The target is a minor tail protein, or possibly one domain of it: MTESDFGMTPDTADDNPVNTFPPNVFPLGAAVTVAYGSNERPFCTLGNLYRILGYLTGEVPGADDINSVIAECRHHVTHQLPTDMRTENPPPPPGDDVADIAWLGTVIGKYGPRITLTAMPGSPNNPTASDTTEGSTDA

The starting binder is a nanobody of 117 residues: QVQLVESGGGLVQSGDSLRLSCTASGRTFSIFSMGWYRQAPGKRRELVADIYVGDYTYYADSVKGRFTISRDNTKDTVYLQMNSLKPEDTAVYYCNAENFILDAEYWGKGTQVTVSS

Computed backbone of the complex, before any changes:
């Protein structure tokens, strides 16, 4: 990875922190990658793909696990996107990267560049998925 | 090798206009999304405006109608025209360029904009 890191590194980031996003806010293309794409057809940088998957599950996946984690998160993320996004804006056929970039631009123009997401149920990042004292009655 | 260089910042009064420029060098940026972010002391860097491949634009609600982003791909330059400036627009303004196919993202070093009342 040769681009600058977003967010923090655990060791030395504090001297010049670049706070680009709240922890639950992502480029729309990152959410699109989880919902419609894959590691082989991304709509975001790799750093943002790791960040969204780490947020959704509570653990940054290994490189070999990216597609399985995408599949795990796909339904949850898709339900947080505008319901008509794909049907009103079908993506181009795979295999033309410039077309993918241009298509994402049109989608961002319609729906905005950023999306706020809730994490997976049961994730440490999901504030509503607690099994603690309030949920002891289980009913 | 790759650089984004902002210019055009300064100290102005409320109601004034400024035009920021960001010139990219070291590679061609015509297939990059480009944009402007700003960061006030103690705050997160926030999106101000983006311009995408195909020239679609996006603006933060706080600047919509006052700021205009544009680009000239022949000069690898993106501009931010800032009209009707307010003290709350005071920040360091950063240029950004991103291409997710190349897995590349670049930031400028920023230019200070200060708006006095």
């Amino acid at each position: 990875m040769t681009e600058s890191d977003f967010g923090m590194t655990p060791d030395t980031a504090d001297d010049n922190p670049v706070n680009t996003f709240p922890p639950n806010v992502f480029p729309l293309g990152a959410a699109v990658t989880v919902a419609y794409g894959s590691n082989e057809r991304p709509f975001c940088t790799l750093g943002n793909l790791y960040r969204i998957l780490g947020y959704l599950t509570g653990e940054v996946p290994g490189a070999d696990d990216i597609n399985s984690v995408i599949a795990e998160c796909r339904h949850h993320v898709t339900h947080q996107l505008p319901t008509d996004m794909r049907t009103e804006n079908p993506p181009p056929p795979p295999g033309d990267d410039v077309a993918d970039i241009a298509w994402l631009g049109t989608v961002i123009g319609k729906y905005g560049p950023r999306i706020t997401l809730t994490a997976m149920p049961g994730s440490p990042n999901n504030p509503t998925a607690s099994d603690t004292t309030e949920g002891s009655t289980d009913a | 090798q790759v650089q984004l260089v902002e210019s055009g910042g300064g100290l102005v009064q409320s109601g004034d206009s400024l035009r920021l420029s960001c010139t990219a060098s070291g590679r061609t940026f015509s297939i990059f999304s480009m944009g402007w972010y700003r960061q006030a002391p103690g705050k997160r860097r926030e999106l101000v405006a983006d311009i995408y491949v195909g020239d679609y634009t996006y603006y933060a609600d706080s600047v919509k109608g006052r700021f205009t982003i544009s680009r000239d791909n022949t000069k690898d330059t993106v501009y931010l025209q800032m009209n009707s400036l307010k003290p709350e627009d005071t920040a360091v303004y950063y240029c950004n360029a991103e291409n997710f196919i190349l897995d590349a993202e670049y930031w400028g070093k920023g230019t200070q904009v200060t708006v006095s009342s």

Residues are numbered sequentially along each chain, with no antibody numbering scheme. The site takes in a target helix running from about Asp97 to Gly109, the loop after it around Pro113, and a separate stretch from Pro42 to Leu46. The nanobody's CDR2 lies along the helix, its CDR3 reaches both the helix and that stretch, and its framework touches the target's Thr20 and Phe21. Every structure and every effect on binding described here is computed, and none is measured. Substitutions are always in the binder, and the starting design is the first running best.

The first mutant combines Tyr52Trp in CDR2 with Phe100Ile and Asp103Lys in CDR3. Tyr52 rests on the target's Gly105 and Ile108, and Phe100 sits among its Pro42, Phe43, Cys44, Ile101 and Leu104. Asp103 touches target Leu46 and hydrogen-bonds to its backbone. The modeled complex suggests that these substitutions greatly loosen binding. No reliable pose emerges, and with two shape changes and a charge reversal arriving together, the cause cannot be assigned.

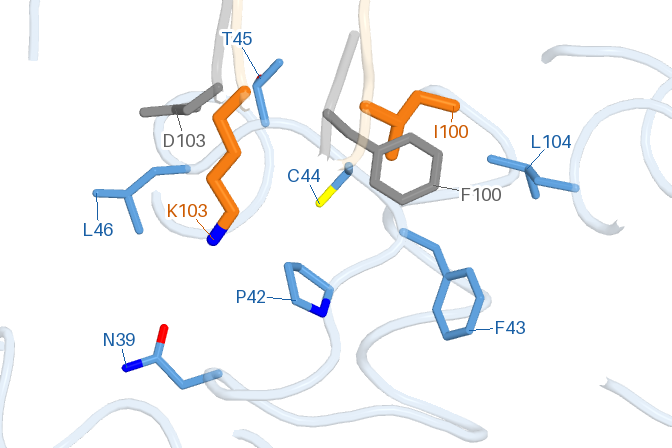
Phe100Ile and Asp103Lys near target Pro42 to Leu46, with old side chains gray, new ones orange and target residues blue. The close-ups each come from a single predicted structure, whose polar contacts are dashed; the description keeps to bonds found in a majority of the models.

Phe100Trp alone changes the ring that bridges the target's Pro42 to Cys44 loop and its helix. Relative to the running best, it is predicted to make a far poorer binder. The nanobody cannot be placed with confidence, perhaps because the larger indole does not fit where the phenyl ring does.

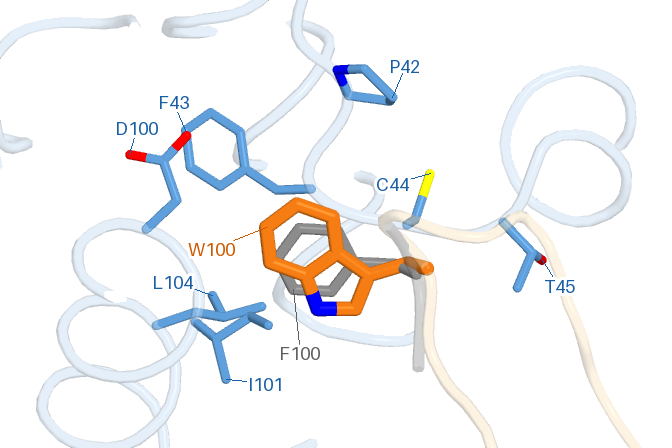
Phe100Trp beside target Pro42, Phe43, Cys44, Ile101 and Leu104.

The next mutant carries Tyr56Lys, Asn99Thr, Phe100Asp and Ile101Phe. Tyr56 lies on target Gly105 and Thr106, Asn99 grazes target Ile101, and Phe100 bridges loop and helix. The binder's own Ile101 meets the target's Asp97 and Ile101. In this variant, predicted recognition of the target is much poorer, with no dependable pose. A carboxylate among the largely nonpolar neighbors of position 100 is a plausible cost, though any of the four could contribute.

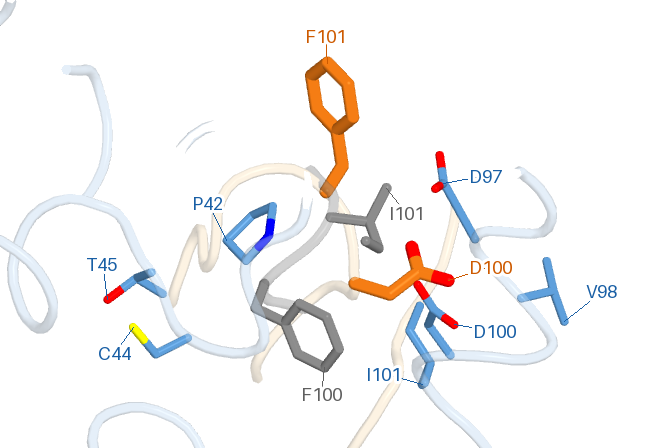
Phe100Asp and Ile101Phe near target Pro42, Cys44, Asp97 and Ile101.

Asp103Leu replaces the residue that hydrogen-bonds to the backbone of target Leu46. Its predicted binding outlook is strongly negative, and the pose becomes uncertain. Leucine's side chain cannot hydrogen-bond, and in this design it may offer too little packing in exchange.

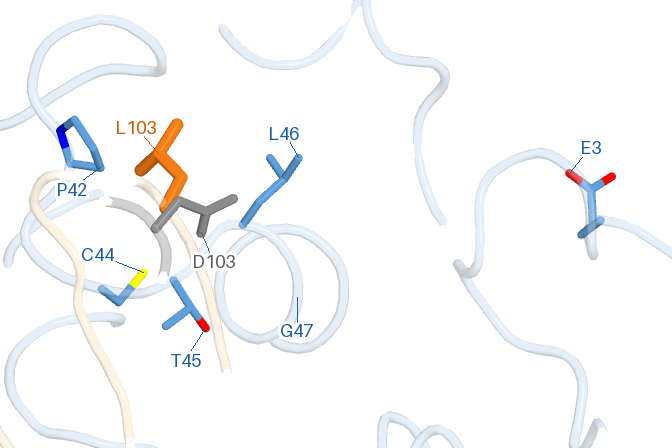
Asp103Leu beside target Pro42, Thr45 and Leu46.

Phe100Tyr adds a hydroxyl to the ring between the target's loop and helix. The variant is predicted to bind the target worse. Tyr100 keeps the old contacts and also reaches target Thr45, while framework Arg44 loses its hydrogen bond to the backbone of target Phe21. The hydroxyl may nudge the whole nanobody, although the local contacts do not explain the loss.

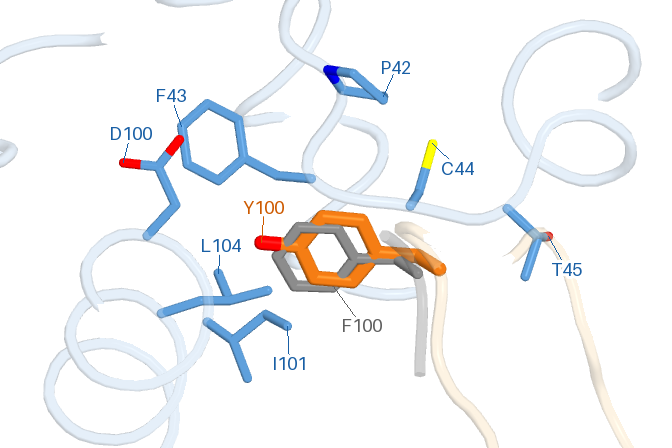
Phe100Tyr beside target Pro42 to Thr45, Ile101 and Leu104.

Phe100Leu puts an aliphatic side chain into the same space between target Pro42 and Leu104. The modeled complex suggests that it loosens binding sharply, and no convincing pose is found. Together with the tryptophan and tyrosine results, this implies that the starting design depends on the particular shape of phenylalanine, beyond its hydrophobicity.

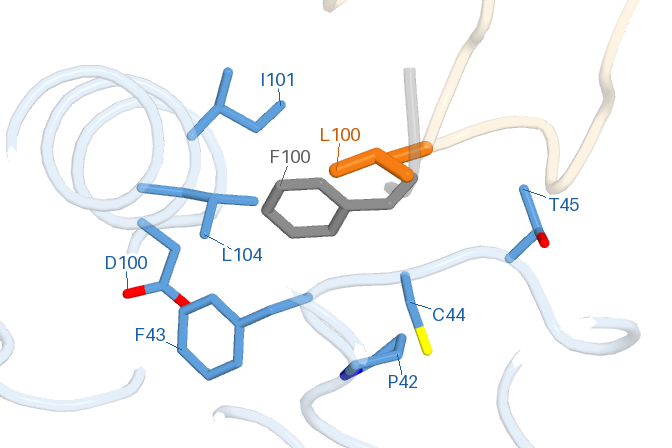
Phe100Leu among target Pro42, Phe43, Cys44, Ile101 and Leu104.

Ser30Gly changes a CDR1 residue that makes no persistent contact with the target. Relative to the running best, it is predicted to make a far better binder, and it is carried forward. Gly30 only brushes target Ile101, but the pose shifts and CDR1 joins the interface: Phe29 meets target Val98, and Phe32 meets target Leu104 and Gly105. Tyr56 leaves target Gly105 and Thr106, and Arg44 loses its hydrogen bond. Glycine's small size and backbone freedom probably let CDR1 settle against the helix, so the benefit would come through its neighbors.

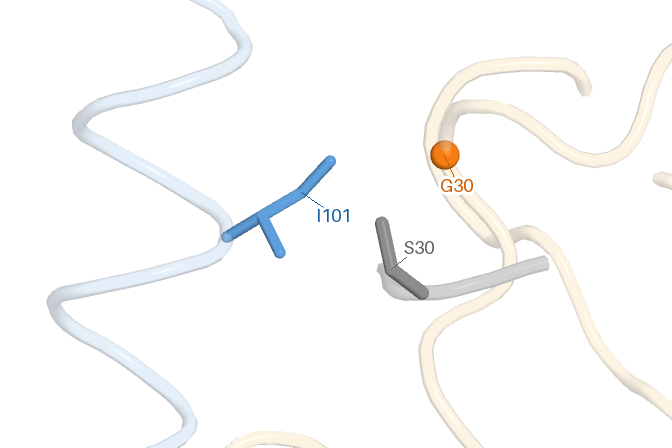
Ser30Gly beside target Ile101.

Phe32Ser, Tyr52Lys, Tyr56Thr and Tyr58Phe come next. Phe32 now covers target Leu104, Gly105 and Ile108. Tyr52 and Tyr56 both lie on target Ile108 and Pro113, with Tyr56 also reaching Gly109, while Tyr58 skims target Phe21 and Arg114. In this variant, recognition is predicted to be much poorer, and the binder finds no trustworthy position. Replacing three aromatic rings with polar side chains likely strips the cover from a nonpolar surface, though their separate roles are unresolved.

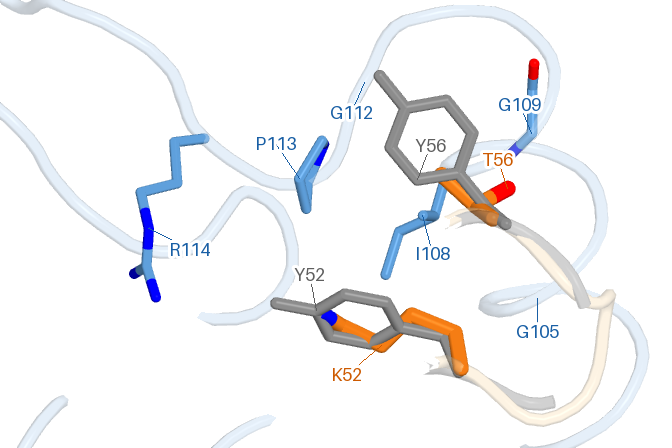
Tyr56Thr and Tyr52Lys near target Ile108, Gly109 and Pro113.

Another mutant combines Phe32Leu, Phe100Val and Asp103Met. Phe32 lies on the target helix, Phe100 bridges helix and loop, and Asp103 bonds to the backbone of target Leu46. The predicted binding outlook is about neutral, so the running best stays. The pose shifts, with Leu32 on target Leu104 and Ile108 and Val100 touching only target Phe43 and Cys44. Met103 lies across target Pro42, Thr45 and Leu46, and its backbone hydrogen-bonds to that of Leu46. Binder Phe29 also picks up target Asp97. Methionine's long, flexible side chain may repay the packing lost at position 100. Both positions fared badly when changed alone in the starting design, so their tolerance seems to depend on the replacement and its surroundings.

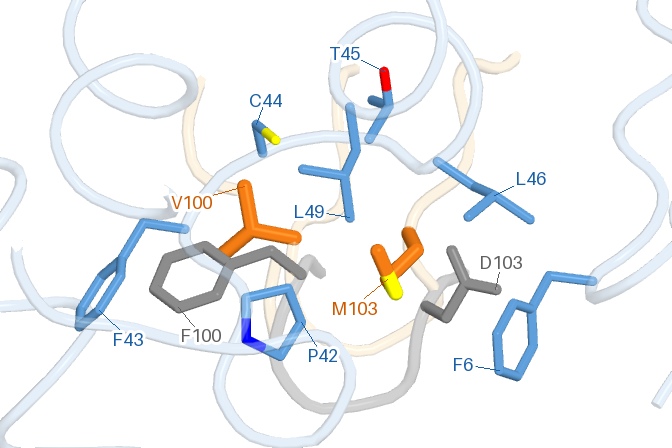
Phe100Val and Asp103Met against target Pro42 to Leu46.

The following mutant repeats Phe32Leu, Phe100Val and Asp103Met and adds Phe29Ser, replacing a ring that rests on target Val98. This variant is predicted to bind the target better, and all four substitutions are kept. Ser29 barely reaches target Ile101, but the pose shifts, Met103 extends to target Leu49, and binder Val53 gains target Gly105. Since Phe29Ser is the only difference from the previous mutant, it accounts for the gain in this setting. Removing the ring may let the other residues seat more closely.

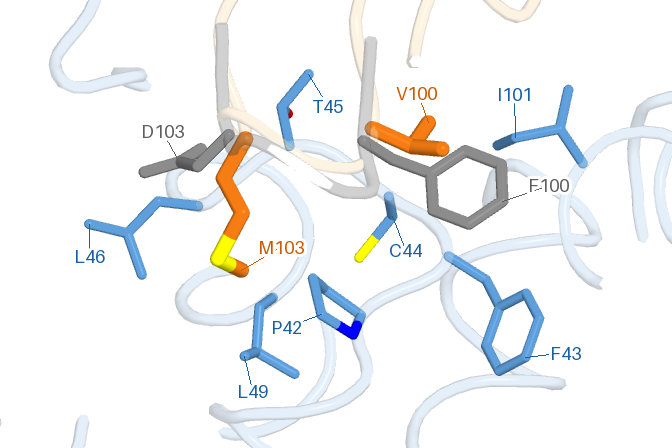
Phe100Val and Asp103Met with target Pro42 to Leu46 and Leu49.

Leu32Phe, Tyr52Leu, Val53Ile and Ile101Val all alter residues facing the target helix. Leu32 touches target Leu104 and Ile108, Tyr52 touches Ile108 and Pro113, Val53 touches Ile101 and Gly105, and binder Ile101 touches target Asp97 and Ile101. The modeled complex suggests that the set greatly loosens binding, leaving no well-defined pose. Each replacement is hydrophobic, so a mismatch of shape is a reasonable guess.

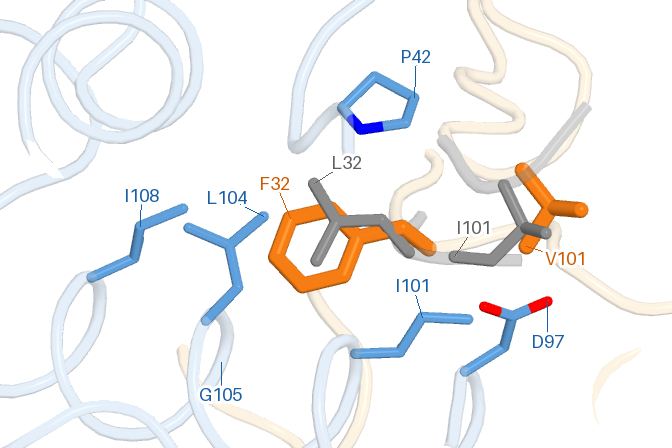
Leu32Phe and Ile101Val along target Asp97, Ile101, Leu104 and Ile108.

Leu32Phe is then tried with Tyr56Phe and Ala104Thr. Leu32 sits on target Leu104 and Ile108, Tyr56 on Ile108 and Pro113, and Ala104 just reaches target Thr45. Relative to the running best, the trio is predicted to make a far poorer binder. Phe32 spreads onto target Ile101 and Gly105, and Thr104 still only grazes Thr45. In the shifted pose, Phe56 touches target Gly109 instead of its old partners, Val53 loses target Gly105, and Tyr58 gains target Pro113. The larger residue at 32 may displace CDR2, but the other substitutions could be responsible.

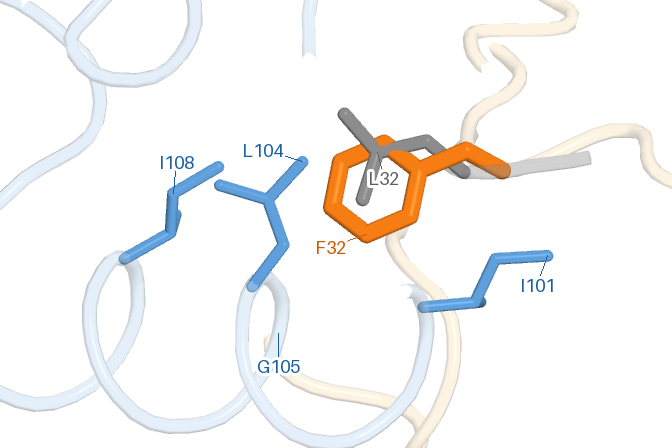
Leu32Phe against target Ile101, Leu104, Gly105 and Ile108.

Ser33Val, Tyr58Glu and Ile101Lys form the next mutant. Neither Ser33 nor Tyr58 holds a lasting target contact, while binder Ile101 lies against the target's Asp97 and Ile101. In this variant, predicted recognition is better, and it becomes the running best. Val33 stays clear of the target, and Glu58 forms a salt bridge with target Arg114. Lys101 keeps the old packing, forms a salt bridge with target Asp100 and hydrogen-bonds to the backbone of target Pro42, despite lying near the positive target Arg41. Lysine suits such a spot because its hydrocarbon stem can pack while its tip pairs with an acid. The new charge pairs are the likely source of the gain, though neither is tested alone.

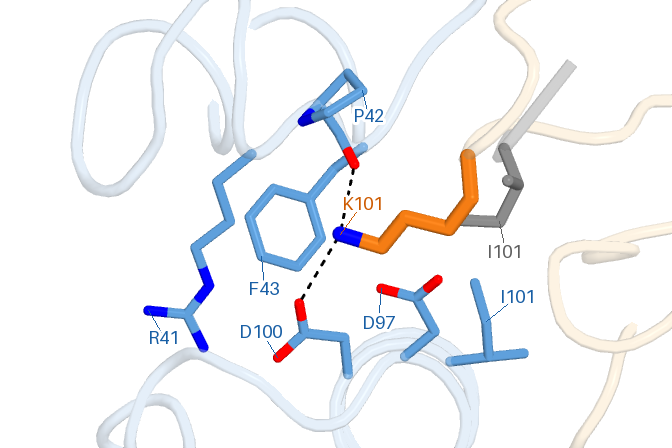
Ile101Lys among target Arg41, Pro42, Asp97, Asp100 and Ile101.

Gly30Asn, Glu98Leu, Val100Thr and Lys101Phe follow. Gly30 brushes target Ile101, Glu98 rests on target Thr45, Val100 touches target Phe43 and Cys44, and Lys101 pairs with target Asp100. The predicted binding outlook is strongly negative, with no credible pose. Losing the salt bridge and restoring a side chain at position 30 could both hurt, but the effects cannot be separated.

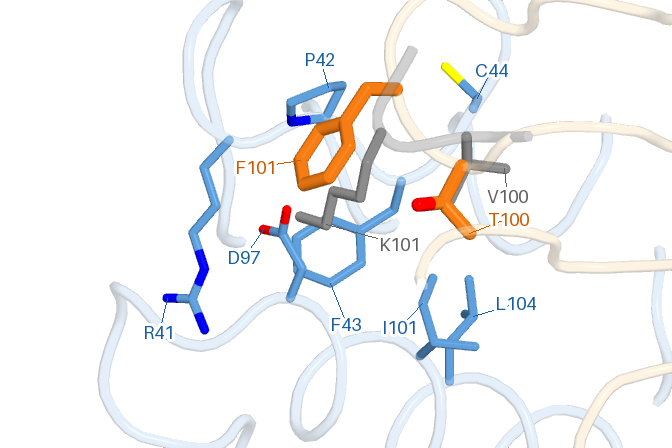
Lys101Phe and Val100Thr near target Arg41 to Cys44, Asp97 and Ile101.

Leu32Phe, Glu58Tyr and Met103Asp restore three starting residues. Leu32 lies on the target helix, Glu58 pairs with target Arg114, and Met103 covers target Pro42, Thr45, Leu46 and Leu49. The variant is predicted to bind the target far worse, and its placement is unreliable. It gives up a salt bridge and methionine's packing, and aspartate may suit position 103 only when Phe100 is nearby.

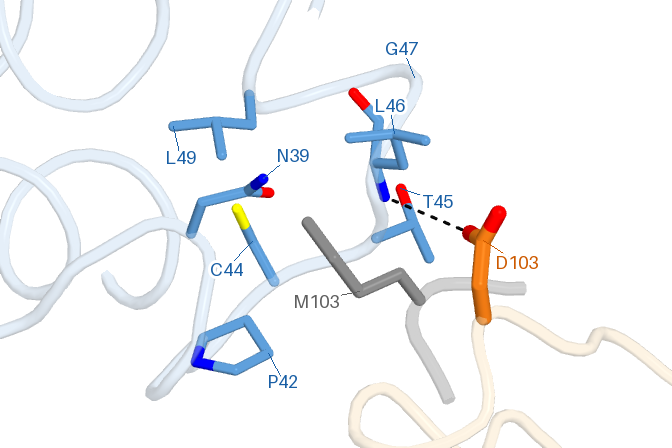
Met103Asp beside target Pro42, Thr45, Leu46 and Leu49.

Leu32Ile changes the branching of the side chain on target Leu104 and Ile108. The modeled complex suggests that it leaves binding about unchanged, and Leu32 is retained. Ile32 touches the same residues. Tyr56 gains target Gly109, while Lys101 trades its packing on target Ile101 for a salt bridge with target Asp97. Either medium-sized aliphatic residue appears to fit.

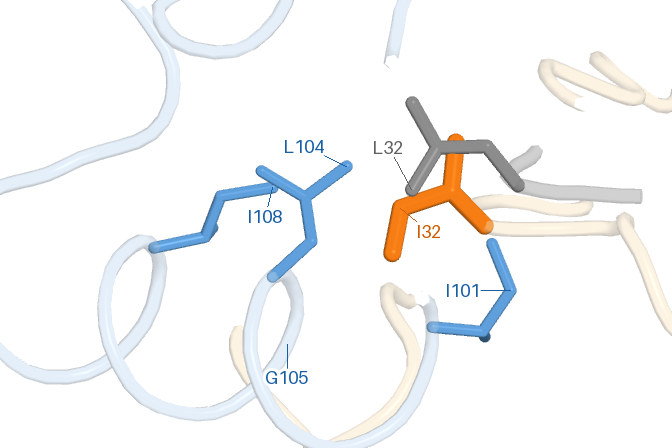
Leu32Ile against target Leu104 and Ile108.

The best design overall carries Phe29Ser, Ser30Gly, Phe32Leu, Ser33Val, Tyr58Glu, Phe100Val, Ile101Lys and Asp103Met. It has a confidently modeled interface and is predicted to bind far better than the start: QVQLVESGGGLVQSGDSLRLSCTASGRTSGILVMGWYRQAPGKRRELVADIYVGDYTEYADSVKGRFTISRDNTKDTVYLQMNSLKPEDTAVYYCNAENVKLMAEYWGKGTQVTVSS

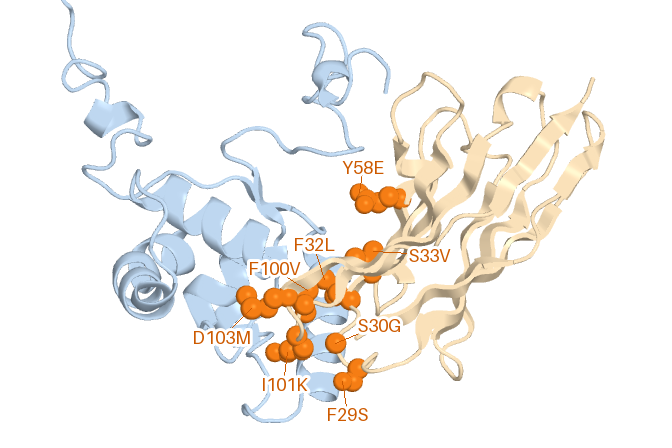
The whole final complex, with the target pale blue, the binder pale orange and side chains that differ from the start as orange spheres.

For this target, the predictions favor a binder that covers the helix and the Pro42 to Leu49 stretch with well-fitted nonpolar side chains. Along the helix, that means small residues at binder positions 29 and 30, especially glycine at 30, leucine or isoleucine at 32, and valine at 53, with tyrosines at 52 and 56 over target Ile108 and Pro113. On the other stretch, Val100 and Met103 are favored as a pair, with Glu98 resting on target Thr45 and a backbone hydrogen bond from position 103 to target Leu46. Complementary charges complete the interface: Glu58 for target Arg114 and Lys101 for target Asp100.

The predictions argue against stripping the CDR2 tyrosines, removing those charge pairs, or returning phenylalanine to position 32 once the pose has shifted, although each of these warnings rests on combined substitutions. They also discourage changing position 100 or 103 alone in the starting design, where every such mutant is predicted to bind worse.